# Sequence determinants of a modelled minibinder interface on a clostridial response regulator

## The target and its binding site

The target is a response regulator from *Clostridium estertheticum*, possibly shown here as only one domain of the protein. Response regulators are bacterial signalling proteins, typically switched by phosphorylation of an aspartate.

Target sequence: MKQKKIVVVDDNEDICRMIKEYLEAHNYYYVETYEDGTKALENILRNKFDLIILDIMMDGIDGIEICSIIREKVSCPILFLSAKNLEEDKVTALSAGGDDYITKRATRCNIKNIA

Starting binder, a 74-residue minibinder: MSKKELLLLFLLYLLDIVLGTEYVYDERKEERKNGEIELSPELEELVDEAREYVEKKQSPVFEFYGFTFILVFP

The target's site is mostly nonpolar. M18, I19, Y22 and L23 line one of its helices; Y29, L51, I53, L79 and L81 lie on its strands; S75, C76 and P77 form a nearby loop. The binder's helix 1 covers the target helix and neighbouring strands, while its strand 2 pairs with the target strand running from I78 to S82.

Structures and binding effects alike are computed here, not measured. Each round is compared with the current lead, the best design so far.

## Helix 1, the following turn and the paired strand

Round 1 is K4R + I37V + F69H. Relative to the current lead, the variant is predicted to bind far worse, so the lead stays. In the lead, binder K4 touches target M18 and L86, I37 grazes Y22, and F69 on strand 2 rests against L79 and L81. The variant has no reliable modelled placement, so its new contacts cannot be read. Exchanging a nonpolar ring for a more polar one beside two leucines may contribute, but the edits are not separated.

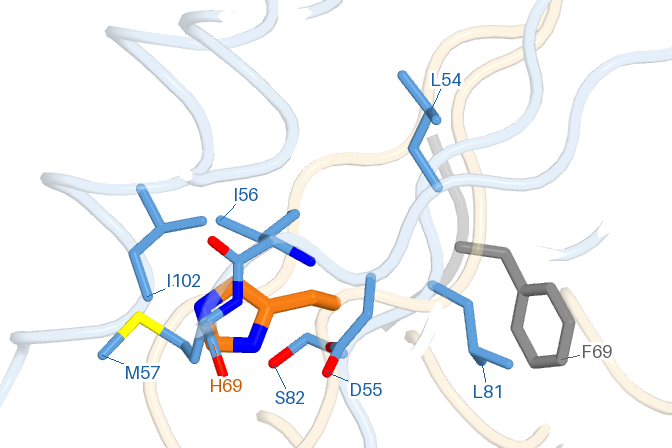
F69H laid onto the earlier design's pose, with the old side chain gray, the new one orange and target residues L54, D55, I56, M57, L81, S82 and I102 blue. These views use one predicted model apiece and draw its polar contacts as dashes; only those that persist from model to model count as bonds in the text.

Round 2 is L8M + V18I + Y23S. Entry for this variant: predicted binding persists essentially unchanged, and the lead is kept. On helix 1, M8 still meets target M18, I19 and Y22, and I18 adds L51 to the existing contact with P77. At the start of helix 2, S23 gives up Y23's contacts with target H26, Y28 and Y29, including a hydrogen bond to the backbone of H26. The added nonpolar contact may offset part of that loss.

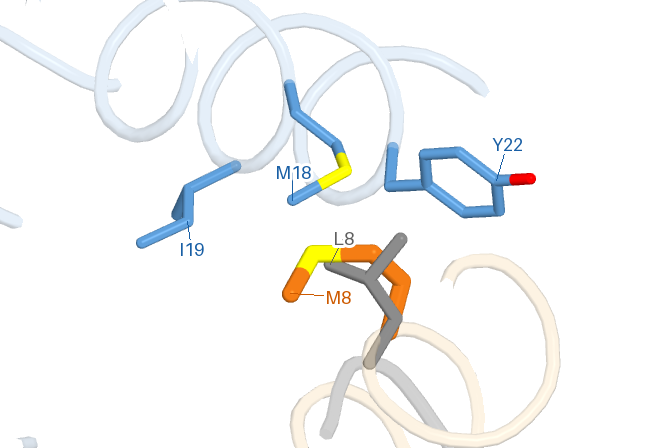
L8M beside target residues M18, I19 and Y22.

Round 3 is L9I + L12A. Annotation: probably a neutral change, with the lead retained. Both positions are on helix 1 and face target Y22. I9 grazes it just as L9 does, and the smaller A12 still reaches it. Binder Y23 also gains a hydrogen bond to the backbone of target Y22. Keeping these nonpolar contacts plausibly explains the small effect.

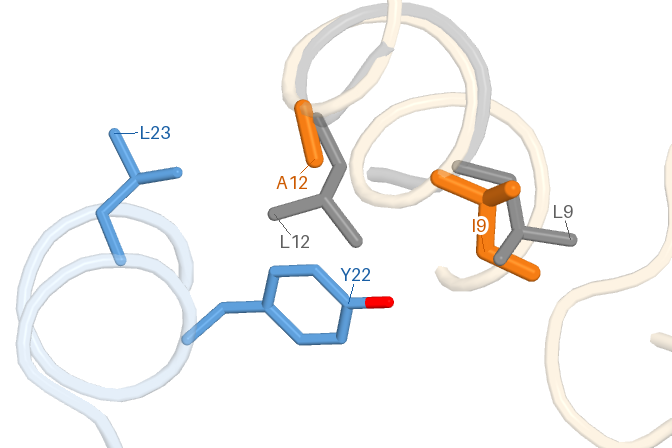
L12A and L9I, with target residues Y22 and L23.

Round 4 is L9H + Y23N + P74F. The variant's affinity for the target is estimated to be lower than that of the current lead, which carries on. H9 gains a hydrogen bond to target Y22, but N23 only brushes Y28 and loses Y23's bond to the backbone of H26. In the loop after strand 2, F74 leaves target S75 and C76 for R71, V74 and I78. With gains and losses mixed, the contacts do not show which edit is responsible.

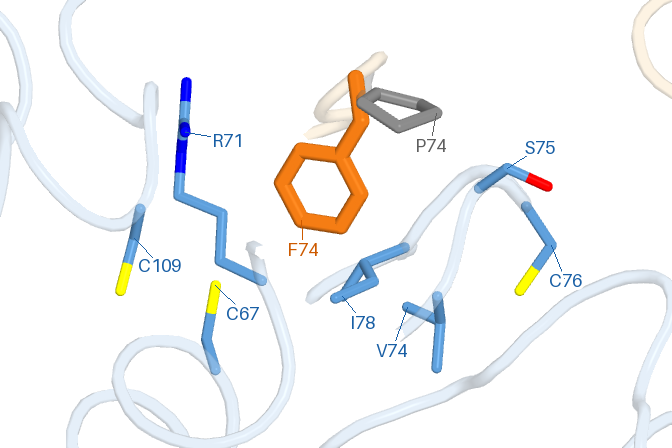
P74F, with target residues C67, R71, V74, S75, C76, I78 and C109.

Round 5 is L6E + L9I. By prediction, it leaves the binder equally good, and the lead does not change. Position 6 on helix 1 has no lasting target contact with either side chain, while I9 still grazes target Y22. The binder sits slightly differently: L11 and L12 now reach target L23, but R28 leaves H26. A charge placed away from the target plausibly costs little.

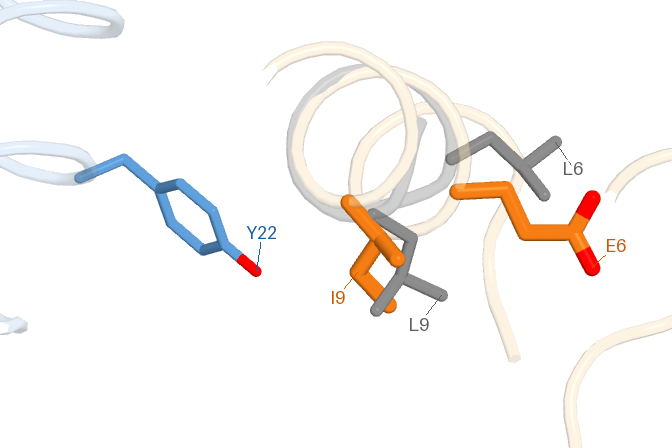
L9I and L6E, with the old binder laid onto the new pose and target residue Y22 shown.

Round 6 is L19P + Y23L. Relative to the current lead, the variant is predicted to bind far worse, and it is set aside. L19, near the end of helix 1, touches target K4, Y29 and D50. Y23 rests on target H26, Y28 and Y29 and bonds to the backbone of H26. No trustworthy placement emerges for the variant. Proline generally disrupts helices, a likely contributor, though Y23L changes at the same time.

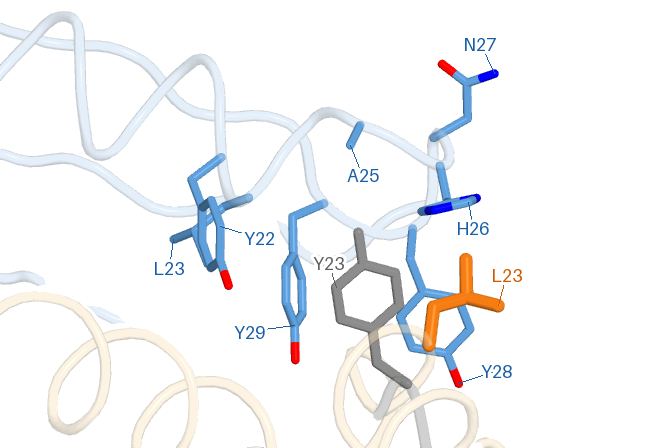
Y23L laid onto the earlier design's pose, with target residues Y22, L23, A25, H26, N27, Y28 and Y29.

Round 7 is L9V + L71E. Entry for this variant: binding is predicted to deteriorate severely, and the lead remains. L9 merely grazes target Y22, whereas L71 on strand 2 lies against L79. The new contacts are unresolved because the model does not settle on a placement. A negative charge beside nonpolar L79 is plausibly unfavorable, although L9V is not tested separately.

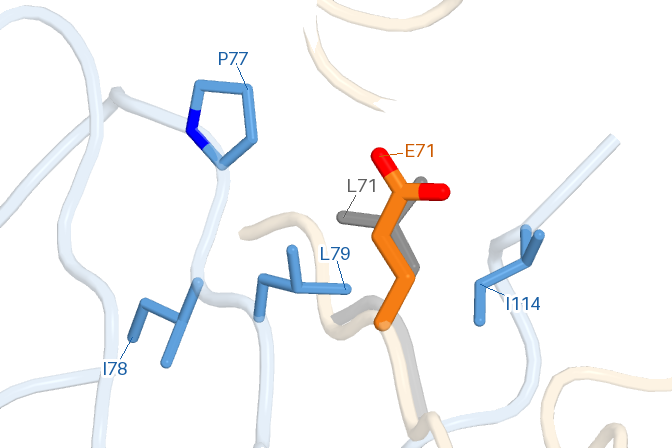
L71E, with target residues P77, I78, L79 and I114.

## The turn after helix 1 and the loop after strand 2

Round 8 is L12A + T21M + P74A. Annotation: probably a better binder by prediction, and all three edits enter the current lead. A12 keeps its contact with target Y22. M21 touches target K4 and Y29, although T21's hydrogen bond to Y29 disappears. A74 retains S75 but loses C76. Nearby, V18 gains target L51 and L15 gains I6. The longer, nonpolar methionine may suit the ring of Y29; the combined result cannot confirm this.

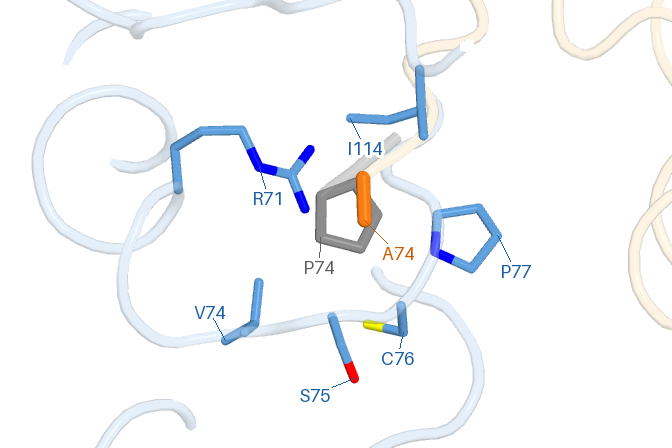
P74A, with target residues R71, V74, S75, C76, P77 and I114.

Round 9 is L11V + L19H + E31N. The variant's affinity is estimated to be far lower than that of the current lead, which stands. On helix 1, L11 touches target I19 and I53, and L19 meets target K4, Y29, D50 and L51. On helix 2, E31 hydrogen-bonds to target H26. The variant lacks a dependable placement. A more polar side chain at position 19 and a shorter, uncharged one at 31 may both hurt.

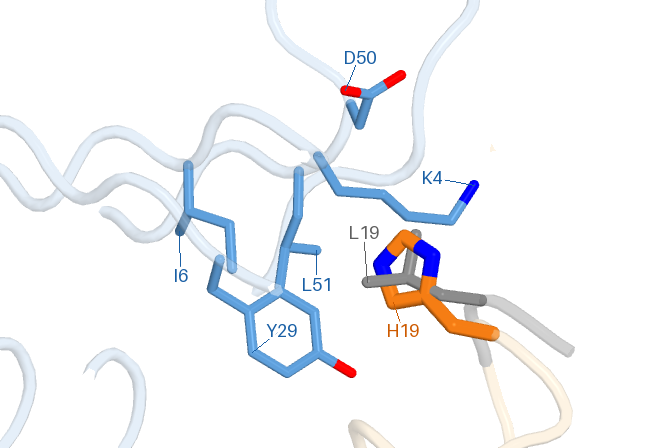
L19H, with target residues K4, I6, Y29, D50 and L51.

Round 10 is L15I + V18T. By prediction, it leaves the binder stronger, and both edits are carried forward. I15 keeps target L23 and L51 and gains Y29, while giving up I6 and I53. T18 keeps P77 but loses L51. Elsewhere, V24 reaches target Y29 and F67 reaches L81, while D16 loses a backbone hydrogen bond to Y29. These exchanges do not clearly explain the gain.

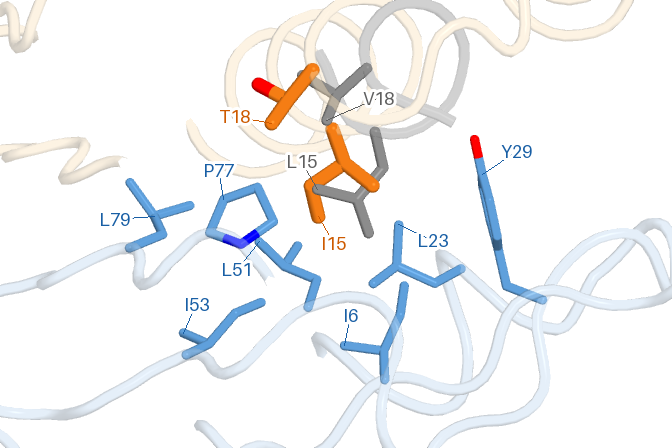
L15I and V18T, with target residues I6, L23, Y29, L51, I53, P77 and L79.

Round 11 is Y53K + F73W + A74P. Relative to the current lead, the variant is predicted to bind better, and it becomes the new lead. Position 53 on helix 3 does not contact the target before or after. W73 keeps F73's contact with target P77, and P74 touches S75, C76 and P77, where A74 had only S75. More nonpolar surface around P77 is a plausible reason.

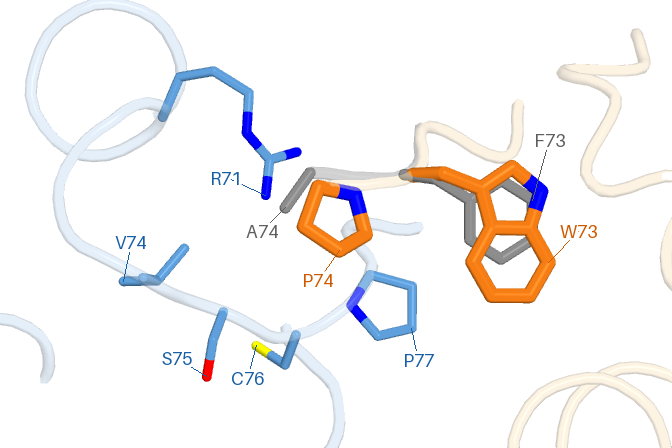
A74P and F73W, with target residues R71, V74, S75, C76 and P77.

## The helix core, the paired strand and their edges

Round 12 is L11Y + A12Y + S59N. Entry for this variant: binding is predicted to deteriorate sharply, and the lead holds. Y11 meets target I19, I53, L79 and L81, and Y12 still touches Y22. N59 grazes target N110 and N113. Yet binder K4 loses M18, and L8 loses I19 and Y22. Two bulky tyrosines may crowd helix 1 away from its earlier contacts.

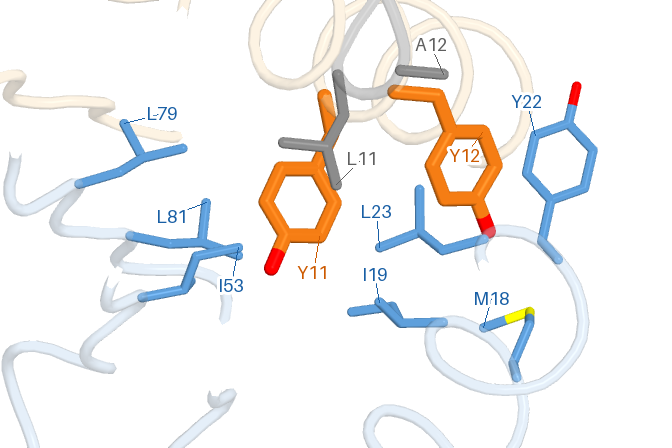
L11Y and A12Y, with target residues M18, I19, Y22, L23, I53, L79 and L81.

Round 13 is R28K + F67W + L71P. Annotation: probably a much worse binder, so nothing is carried forward. W67 keeps target L81 and A83 and adds I15 and L86. K28 grazes target M1 instead of Y22 and Y29, and P71 touches L79. However, I70 loses its side-chain contact with F80, and E31 loses its bond to H26. Proline lacks a backbone hydrogen-bond donor and may disturb strand 2.

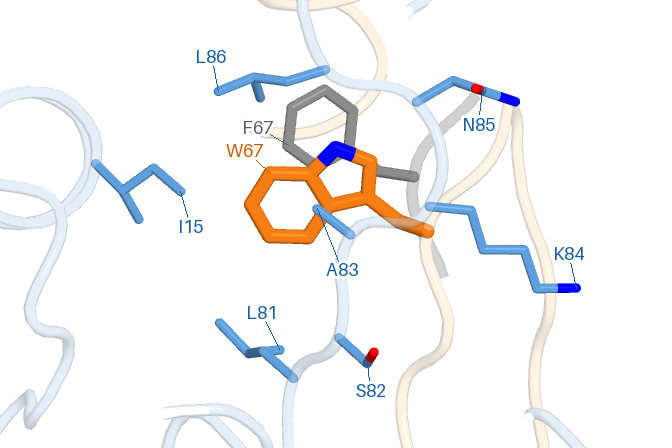
F67W, with target residues I15, L81, S82, A83, K84, N85 and L86.

Round 14 is L9I + A12I + D16R. The variant's affinity is estimated to be far lower than that of the current lead, which is unchanged. I12 adds target L23 to the contact with Y22, while I9 loses its light touch on Y22. D16 hydrogen-bonds to target Y29; R16 only grazes that residue. Losing this bond while reversing the charge is a plausible cost, though not an isolated one.

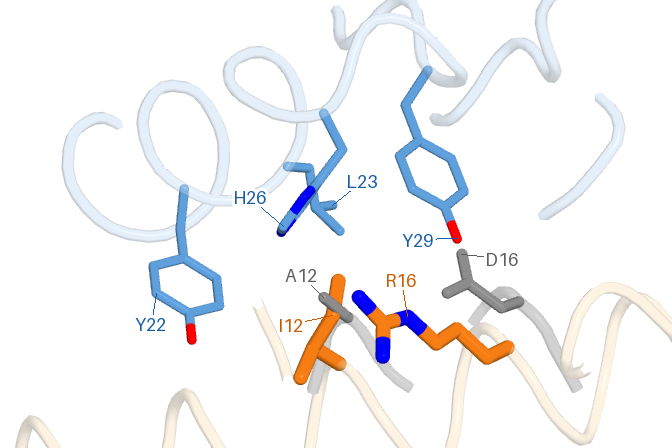
A12I and D16R, with target residues Y22, L23, H26 and Y29.

Round 15 is M21I + D26E + W73F. By prediction, it leaves the binder much weaker, and the lead persists. I21 keeps target K4 but loses Y29. F73 gives up target P77 and only brushes N110. Position 26 on helix 2 has no lasting target contact in either form. A12 also loses Y22. The missing nonpolar contacts may account for the decline.

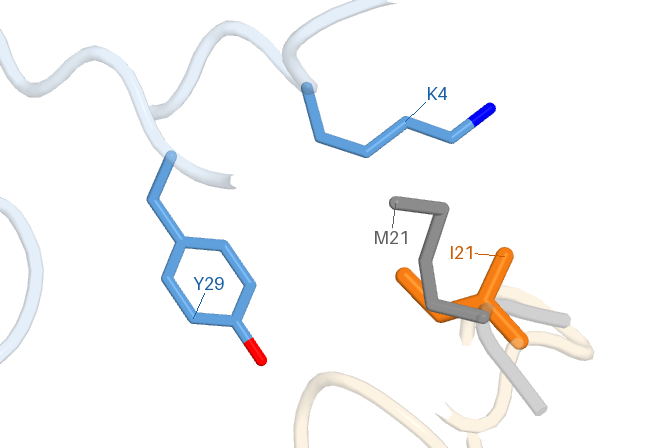
M21I, with target residues K4 and Y29.

Round 16 is L8I + W73D + P74F. Relative to the current lead, the variant is predicted to bind far worse, and the lead is kept. I8 still meets target M18, I19 and Y22. D73 exchanges P77 for hydrogen bonds to target N110 and N113, and F74 retains only P77. Binder K4 gains a salt bridge with target D14. These polar gains may not repay the lost nonpolar contact around the loop.

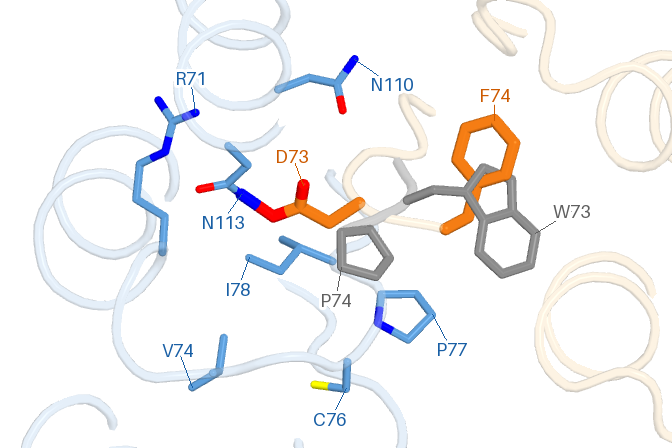
W73D and P74F, with target residues R71, V74, C76, P77, I78, N110 and N113.

Round 17 is L8N + L9V + I15T. Entry for this variant: binding is predicted to deteriorate greatly, and the lead stays in place. N8 keeps target M18 and Y22 but loses I19. V9 still grazes Y22, and T15 retains L23, Y29 and L51. R32 even gains a hydrogen bond to target Y22. More polar side chains among these largely nonpolar neighbors may be unfavorable despite the surviving contacts.

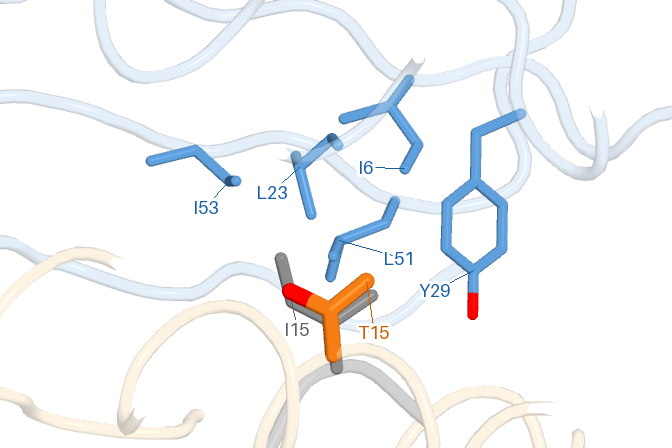
I15T, with target residues I6, L23, Y29, L51 and I53.

Round 18 is L14R + D16E + I70V. Annotation: probably a much worse binder, and the lead is again retained. R14 only grazes target L79, where L14 rests firmly. E16 loses D16's hydrogen bond to target Y29. V70 preserves the backbone pairing with F80 but loses I114. Placing a positive charge beside nonpolar L79 is a plausible contributor, alongside the other two changes.

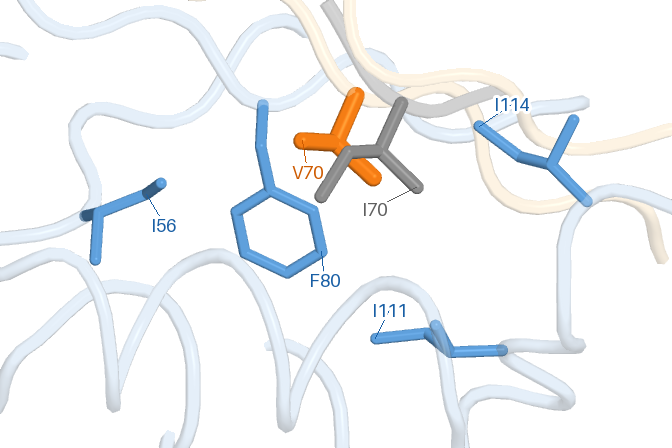
I70V, with target residues I56, F80, I111 and I114.

The best design overall is the lead from round 11. It differs from the start by L12A, L15I, V18T, T21M, Y53K and F73W, with P74 restored, and is predicted to bind far better than the start.

Final sequence: MSKKELLLLFLAYLIDITLGMEYVYDERKEERKNGEIELSPELEELVDEAREKVEKKQSPVFEFYGFTFILVWP

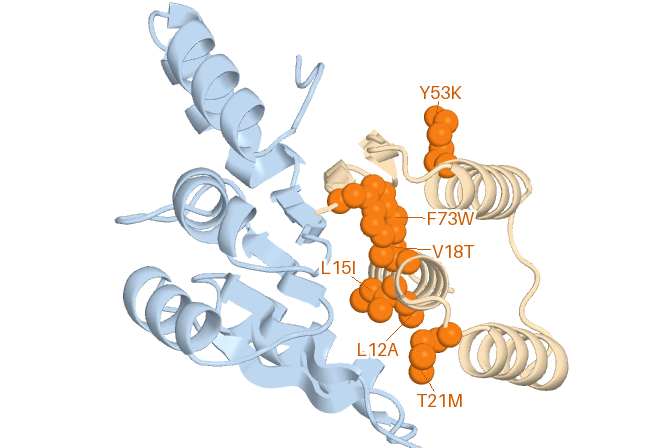
The whole final complex, with the target pale blue, the binder pale orange and the side chains that differ from the start as orange spheres.

## What this target wants from a binder

The predictions favor a nonpolar helix 1 against the target's M18–L23 helix and adjacent strands. Leucines at binder positions 8, 11, 14 and 19, isoleucine at 15 and a small alanine at 12 serve this surface in the final design. Methionine at 8 appears in a neutral combination; polar replacements at 8, 14, 15 and 19 appear only in losing ones. D16 complements this core with a hydrogen bond to target Y29, and neither arginine nor glutamate preserves it.

On strand 2, the predictions favor nonpolar side chains at 67, 69, 70 and 71, together with backbone pairing to the target strand. Histidine at 69 and glutamate or proline at 71 are best avoided, though their individual costs remain unproven. Around target P77, tryptophan at 73 and proline at 74 form the favored pair; phenylalanine at 74 occurs only in losing combinations. Methionine at 21 suits the final design, while position 23 is less settled, since serine there accompanies a neutral result. Because most edits arrive together, these are preferences for whole combinations, not proven effects of single residues.